# A nanobody interface on a bacterial HEPN domain

A helical tyrosine of the target, a bacterial HEPN domain-containing protein, lay against both CDR1 and CDR2 of the starting nanobody. All structures were computed, and every statement about binding rests on a prediction of interface quality, not on a measurement.

Target: MIKPDNLLSTAKEFSLDENEVILRESIKLSYYYVYHTVYLLLNEKNINCNDQKMGSHEQLIGRVKSINDKEGRKLGDILRRLRNRRVNACYSLDKNNFTKQLASQHILECEKYIERFSNLIK

Starting binder: QVQLVETGGGLVQPGGSLRLSCTASGFTSDIDNATWYRQAPGKQRELVAVIRFDDDSTNYTDSVRGRFTISRDNTKNMVYLQMNSLKPEDTAVYYCNVGSSLSWGQGTQVTVSS

Predicted structure:
């Protein structure tokens, strides 16, 4: 079983590389750190919208947005933006703007996201 | 622990074809994408092709578009790269990666030479 902290530590290591391919992997892994951490926390707290008709990423965003107030909606919107950055890193092969700065900033956003999300579901 | 094994490389003449295979084992969580990369001697690793599993959409780097096709067989945990109209500049070690895998396989050598 992959533990989310292993994804984050690998993403940090990759963010130091000069190779665009490795920097794209850094962005991918740091998003998956958020994805799996949020998924596990929502399940632990039994905060569950079991809609099997959506893809797993859109389902997770929906679960976050269904949490009772403005912060849940904001964190859902932020999760979508983090996902979109991962989608670009995975699938937009003609882009050349995947830099060390972008990767390191993405990691910081992912870490801050988890801090805010954990506070929301206390 | 995910283990990735690439096979199907070899020596081929320009204009020839090869089919690469990628087998992922030990990975039981969400696999939602696969990517083929390549690295030529003395060059940086580059992206070649990607497939998104939820809708099977694909994308390719410009140098291979129209010649290479990425595909998968979910029932066998297999990802493929069909390479047609091979050129000497396609010579490289080819690697696959799937989902949130933390490891890379050993790759498979493709050599296109007269």
């Amino acid at each position: 079983m992959i533990k989310p902290d292993n994804l984050l530590s690998t993403a940090k290591e990759f963010s130091l590389d000069e190779n665009e391919v490795i920097l794209r992997e850094s962005i991918k892994l740091s998003y998956y750190y958020v994805y799996h951490t949020v998924y596990l926390l929502l399940n632990e707290k039994n905060i569950n919208c079991n809609d099997q008709k959506m893809g797993s990423h859109e389902q997770l965003i929906g679960r976050v947005k269904s949490i009772n107030d403005k912060e849940g909606r904001k964190l859902g919107d932020i999760l979508r933006r983090l996902r979109n950055r991962r989608v670009n890193a995975c699938y937009s092969l003609d882009k050349n703007n995947f830099t060390k700065q972008l990767a390191s900033q993405h990691i910081l956003e992912c870490e801050k996201y988890i801090e805010r999300f954990s506070n929301l579901i206390k | 622990q995910v283990q990735l094994v690439e096979t199907g490389g070899g020596l081929v003449q320009p204009g020839g074809s090869l089919r690469l295979s990628c087998t992922a084992s030990g990975f039981t969580s969400d696999i939602d994408n696969a990517t083929w990369y390549r690295q030529a001697p003395g060059k940086q690793r580059e992206l070649v092709a990607v497939i998104r599993f939820d809708d099977d959409s694909t994308n390719y780097t410009d140098s291979v578009r129209g010649r290479f096709t990425i595909s998968r067989d979910n029932t066998k945990n297999m990802v493929y790269l069909q390479m047609n109209s091979l050129k000497p500049e396609d010579t490289a070690v080819y690697y696959c990666n799937v989902g949130s895998s933390l490891s890379w396989g050993q790759g498979t050598q493709v050599t296109v030479s007269s």

Numbering is sequential along each chain and follows no antibody scheme. That tyrosine, target Y91, touched binder N33, V50, R52 and N59. Binder D32 hydrogen-bonded to target Y32 and H57, CDR3 reached target L7, T10, K28, L29 and Y32, and the framework met target N19, V21, R24, E25 and L93. Each step added binder mutations to the running best, initially the starting design.

## Around the target's Y91 and Y32

Swapping in R52Y left a much weaker predicted binder. In CDR2, R52 had rested on target Y91 near the like-charged target R83. Tyrosine removed that repulsion, yet the variant could not be placed reliably, suggesting that the flexible arginine fitted better than a rigid ring.

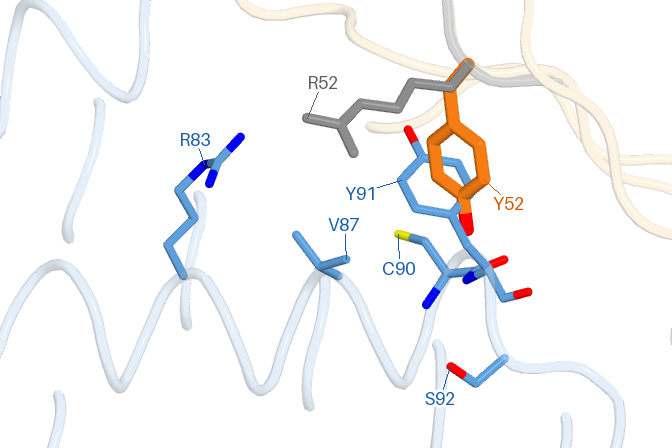
R52Y, laid onto the earlier pose near target R83, C90 and Y91, with the old side chain gray, the new one orange and target residues blue. Only one of the repeated predictions is pictured each time, with dashes for its possible hydrogen bonds; the discussion ignores those that don't recur across predictions.

N33E modified CDR1, and predicted affinity fell. N33 had hydrogen-bonded to target Y32 and leaned on target Y91, whereas the variant had no dependable binding geometry. A longer, charged side chain may have fitted poorly between the rings.

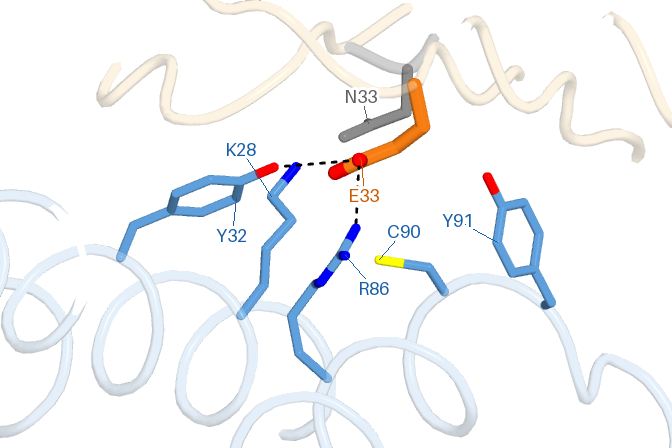
N33E near target K28, Y32, R86 and Y91.

The next change was S100A in CDR3, and predicted binding improved. Both side chains sat against target Y32, so the contacts did not explain the gain, although a methyl group may suit an aromatic surface better than a hydroxyl. S100A entered the running best.

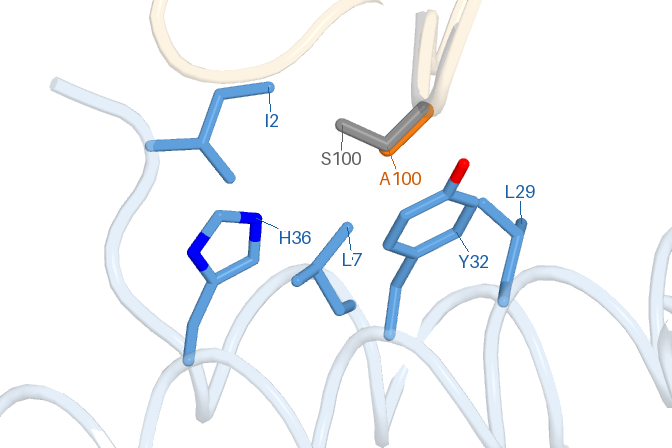
S100A near target L7, L29 and Y32.

With N33Y/A100D, predicted recognition deteriorated sharply. N33 had been hydrogen-bonding to target K28 as well as Y32, and A100 had lain against that same tyrosine. No trustworthy complex emerged. Added bulk at 33 or a charge beside the ring could have been responsible.

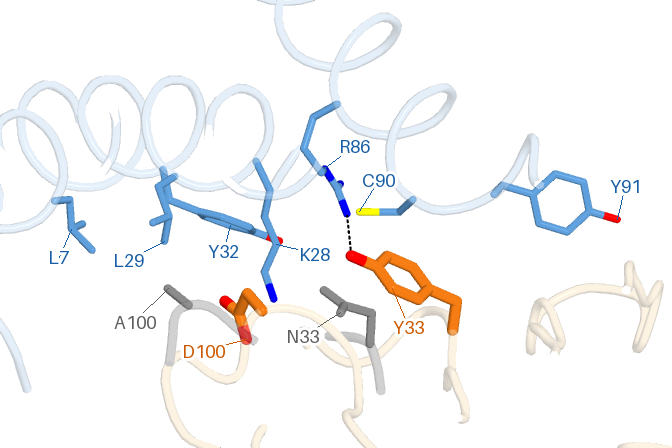
N33Y/A100D near target K28, L29, Y32 and Y91.

Introducing D30V/N33Y gave a weaker predicted binder. CDR1 position 30 moved from target H36 to target Y32, Y35 and G55, while binder S29 took up H36. Y33 lay against target R86, C90 and Y91 without the asparagine's hydrogen bonds, and binder L102 left target T10 and L29. The new packing apparently did not offset these losses.

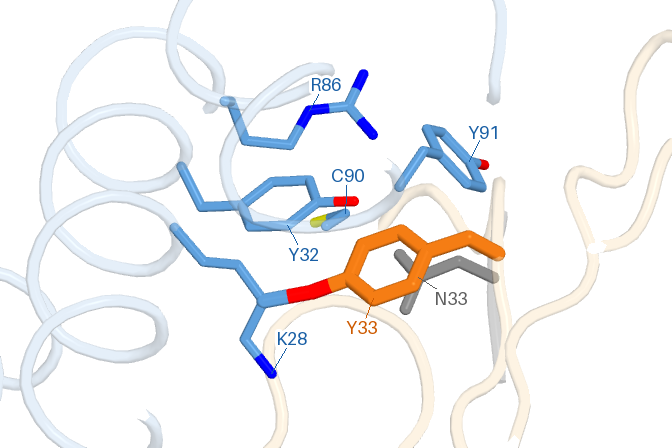
N33Y near target K28, Y32, R86, C90 and Y91.

## CDR2 and the CDR3 contact patch

When the binder received V50L/L102M, its predicted affinity dropped steeply. V50 had nestled against target Y91 and L93, and L102 against target I2, L7, T10 and L29. Both replacements were hydrophobic, but the binding mode became uncertain, which hinted that shape mattered at one or both sites.

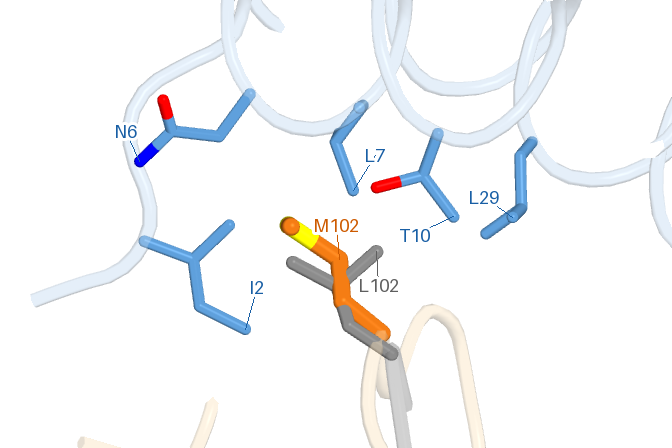
L102M near target I2, L7, T10 and L29.

N33M/G99W was tried next, and predicted binding declined greatly. Methionine could not reproduce the hydrogen bonds of N33, and tryptophan filled a CDR3 position where glycine had bonded through its backbone to target K28. Either might explain why the model found no convincing arrangement.

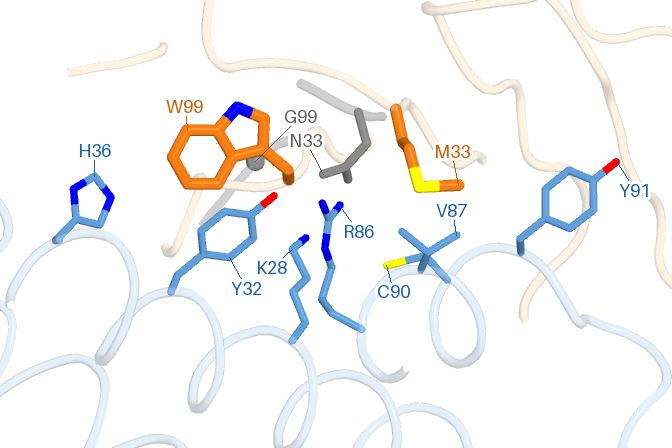
N33M/G99W near target K28, Y32, R86 and Y91.

After D55R, predicted recognition continued essentially unaltered. Neither side chain at this CDR2 position kept a lasting contact with the target, which probably made the charge reversal tolerable. Neighboring binder D54 gained a salt bridge to target R83 without evident benefit, and the mutation was not retained.

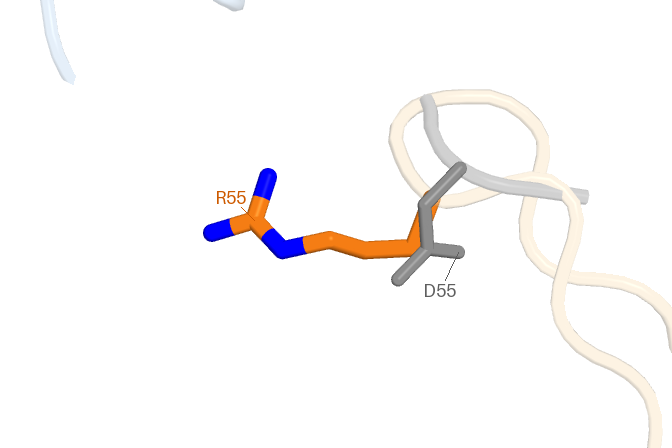
D55R, with no target residue close enough to be drawn.

Swapping in S57T/L102P produced a stronger predicted binder. CDR2 position 57 stayed clear of the target, while P102 kept the leucine's contacts with target L7 and T10 but gave up I2 and L29. Proline may have stiffened CDR3 in a useful shape, though the contacts showed no gain and neither mutation was tested alone. Both were carried forward.

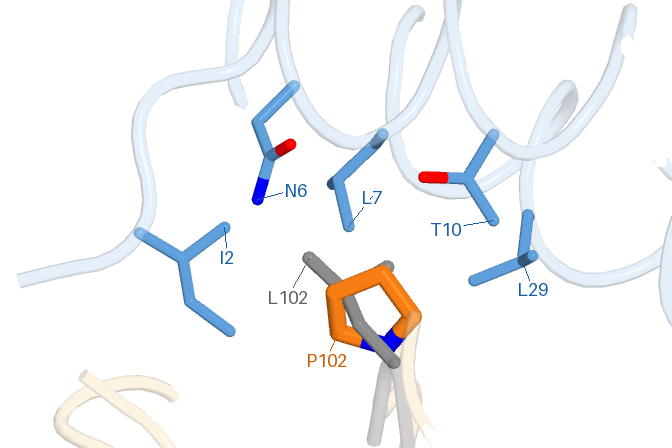
L102P near target I2, L7, T10 and L29.

## CDR1 and the neighboring surface

S29G/N33E altered CDR1, and predicted affinity decreased. Glycine lost the serine's faint contact with target H36. E33 formed salt bridges with target K28 and R86 and kept the hydrogen bond to target Y32. However, binder D32 lost its own bridge to R86, and binder L47 left target V21. The adjacent acids may have competed for one arginine, consistent with the earlier result for N33E alone.

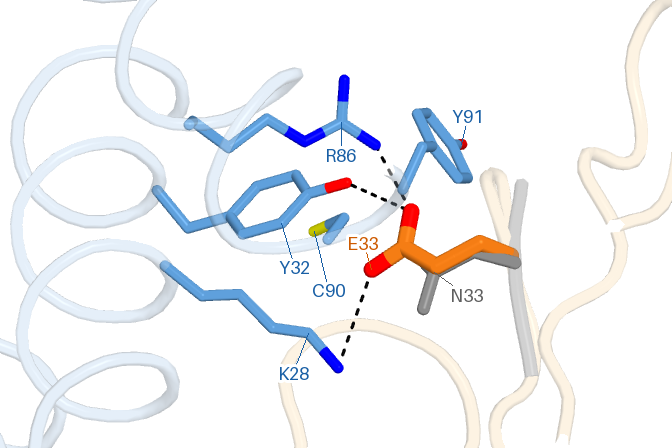
N33E near target K28, Y32, R86 and Y91.

The single change V50F brought a large decline in predicted binding. Phenylalanine touched target C90 instead of Y91 and L93. Binder D32 also lost its hydrogen bond to target H57, and binder N33 lost both target Y32 and Y91. The ring was probably too large for the valine's space and displaced CDR1.

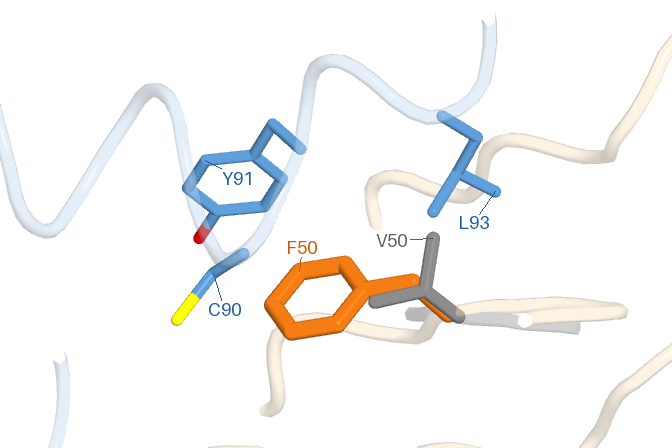
V50F near target C90, Y91 and L93.

Once D32N/G99L was made, predicted recognition worsened markedly. D32 had been a hub, bonding to target Y32 and H57, forming a salt bridge with target R86 and reaching target Y91 through a backbone hydrogen bond. Asparagine removed its charge, while leucine added bulk where the G99 backbone had met target K28. The complex could not be modelled with confidence, and the two effects were inseparable.

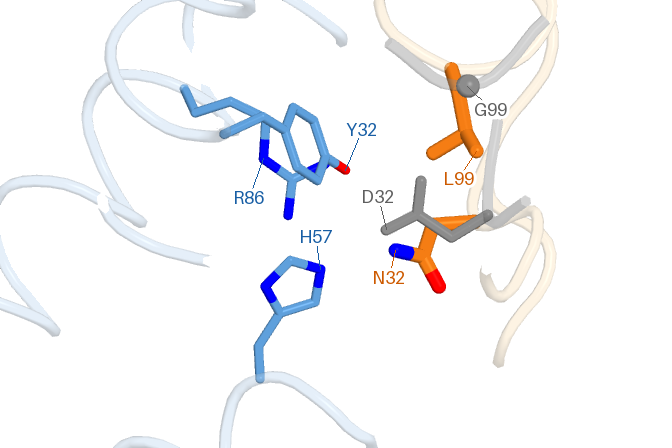
D32N/G99L, with target Y32, H57 and R86.

With S29Y/D30T swapped in, the design was predicted to bind much like the running best. Y29 settled against target H36, which serine had only grazed, and position 30 traded a marginal contact with target S56 for one with target G55. This edge of CDR1 seemed to contribute little, and neither mutation was kept.

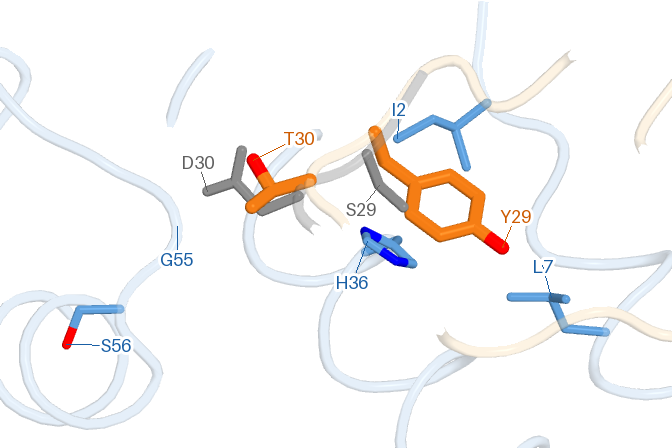
S29Y/D30T near target H36, G55 and S56.

## The target's E25 and N-terminal region

Through N59W/N97W, the binder lost predicted affinity. N59 in CDR2 had hydrogen-bonded to the backbone of target Y91 and touched target L93, while N97 in CDR3 had bonded to target E25. The nanobody now bound differently, with W59 on target V21 and W97 against target L7, K28, L29 and Y32. The large rings found new surfaces, apparently at the cost of a better orientation.

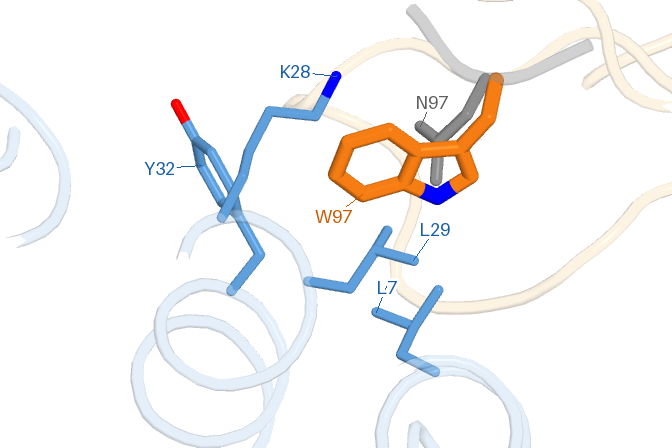
N97W near target L7, K28, L29 and Y32, with the old binder laid onto the new pose.

T28D/N97R followed, and predicted binding improved. In CDR1, D28 brushed target M1 and I2, where threonine had made no stable contact. R97 replaced the hydrogen bond to target E25 with a salt bridge and close packing. Binder A100 gained target L7, binder P102 exchanged packing on target T10 for a backbone hydrogen bond, and binder W104 left E25. The charge pair was a plausible cause but was not isolated. Both mutations joined the running best.

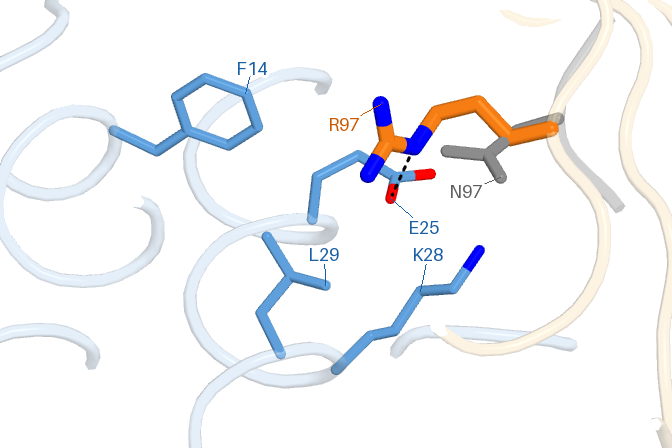
N97R near target F14, E25, K28 and L29.

Under G99L/P102Y, predicted recognition deteriorated severely. Leucine lost the glycine's light touch on target Y32. Y102 reached target N6, L7 and the K3 backbone, but lacked the proline's bond to target T10. Packing was also lost between binder A100 and target L7, and between binder Y37 and target E25. The bulkier residues may have pushed CDR3 out of place.

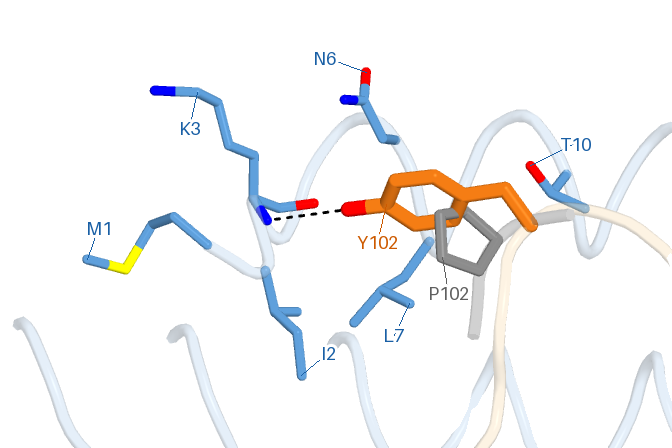
P102Y near target K3, N6, L7 and T10.

Swapping in N33S/A100S yielded a weaker predicted binder. S33 only skimmed target R86, C90 and Y91, without the hydrogen bond to target Y32. S100 stayed on that tyrosine and bonded to target H36, but left target L7. New polar contacts arose from binder D30, D32 and Y37, yet binder D32 lost its bonds to target Y32 and Y91, and binder L47 left target V21. The decline agreed with the earlier advantage of alanine at 100, though N33S may have contributed.

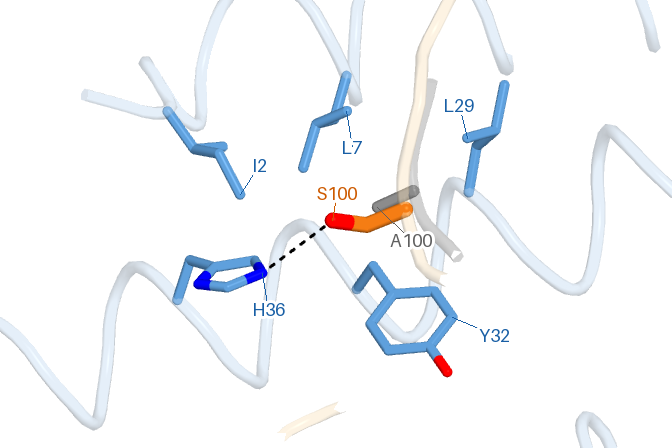
A100S near target L7, Y32 and H36.

## The resulting interface

The best design carried T28D/S57T/N97R/S100A/L102P. It was predicted to bind far better than the start, with moderate confidence in the modelled interface.

Final binder: QVQLVETGGGLVQPGGSLRLSCTASGFDSDIDNATWYRQAPGKQRELVAVIRFDDDTTNYTDSVRGRFTISRDNTKNMVYLQMNSLKPEDTAVYYCRVGASPSWGQGTQVTVSS

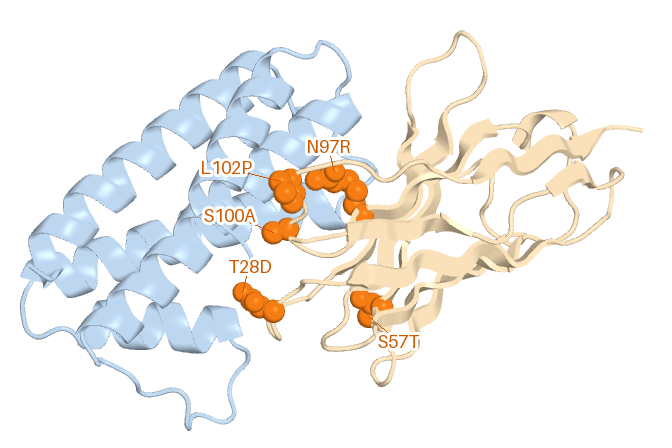
The whole final complex, with the target pale blue, the binder pale orange and side chains that differ from the start as orange spheres.

The predictions favored a compact polar pair in the binder's CDR1: aspartate at 32 for target Y32, H57 and R86, and asparagine at 33 for target Y32 and Y91. Around target Y91 and L93, they favored valine at 50, arginine at 52 and asparagine at 59. In CDR3, they favored arginine at 97 opposite target E25, glycine at 99, alanine at 100 against target L7 and Y32, and proline at 102 beside target L7 and T10. Support for positions 32, 59, 97, 99 and 102 came only from paired mutations. Binder framework residues Y37, Q44, R45, L47 and W104 covered the target from F14 to E25 and at L93, but were never varied.

The computed results argued against aromatic rings at binder positions 50 and 52 and a second acid at 33. Every design that enlarged G99 also fared much worse, though always with another mutation present. Binder positions 29, 30 and 55 tolerated some changes without predicted benefit. Overall, the predictions favored close-fitting side chains that preserved the network around the target's Y32 and Y91 over larger ones that added contacts elsewhere.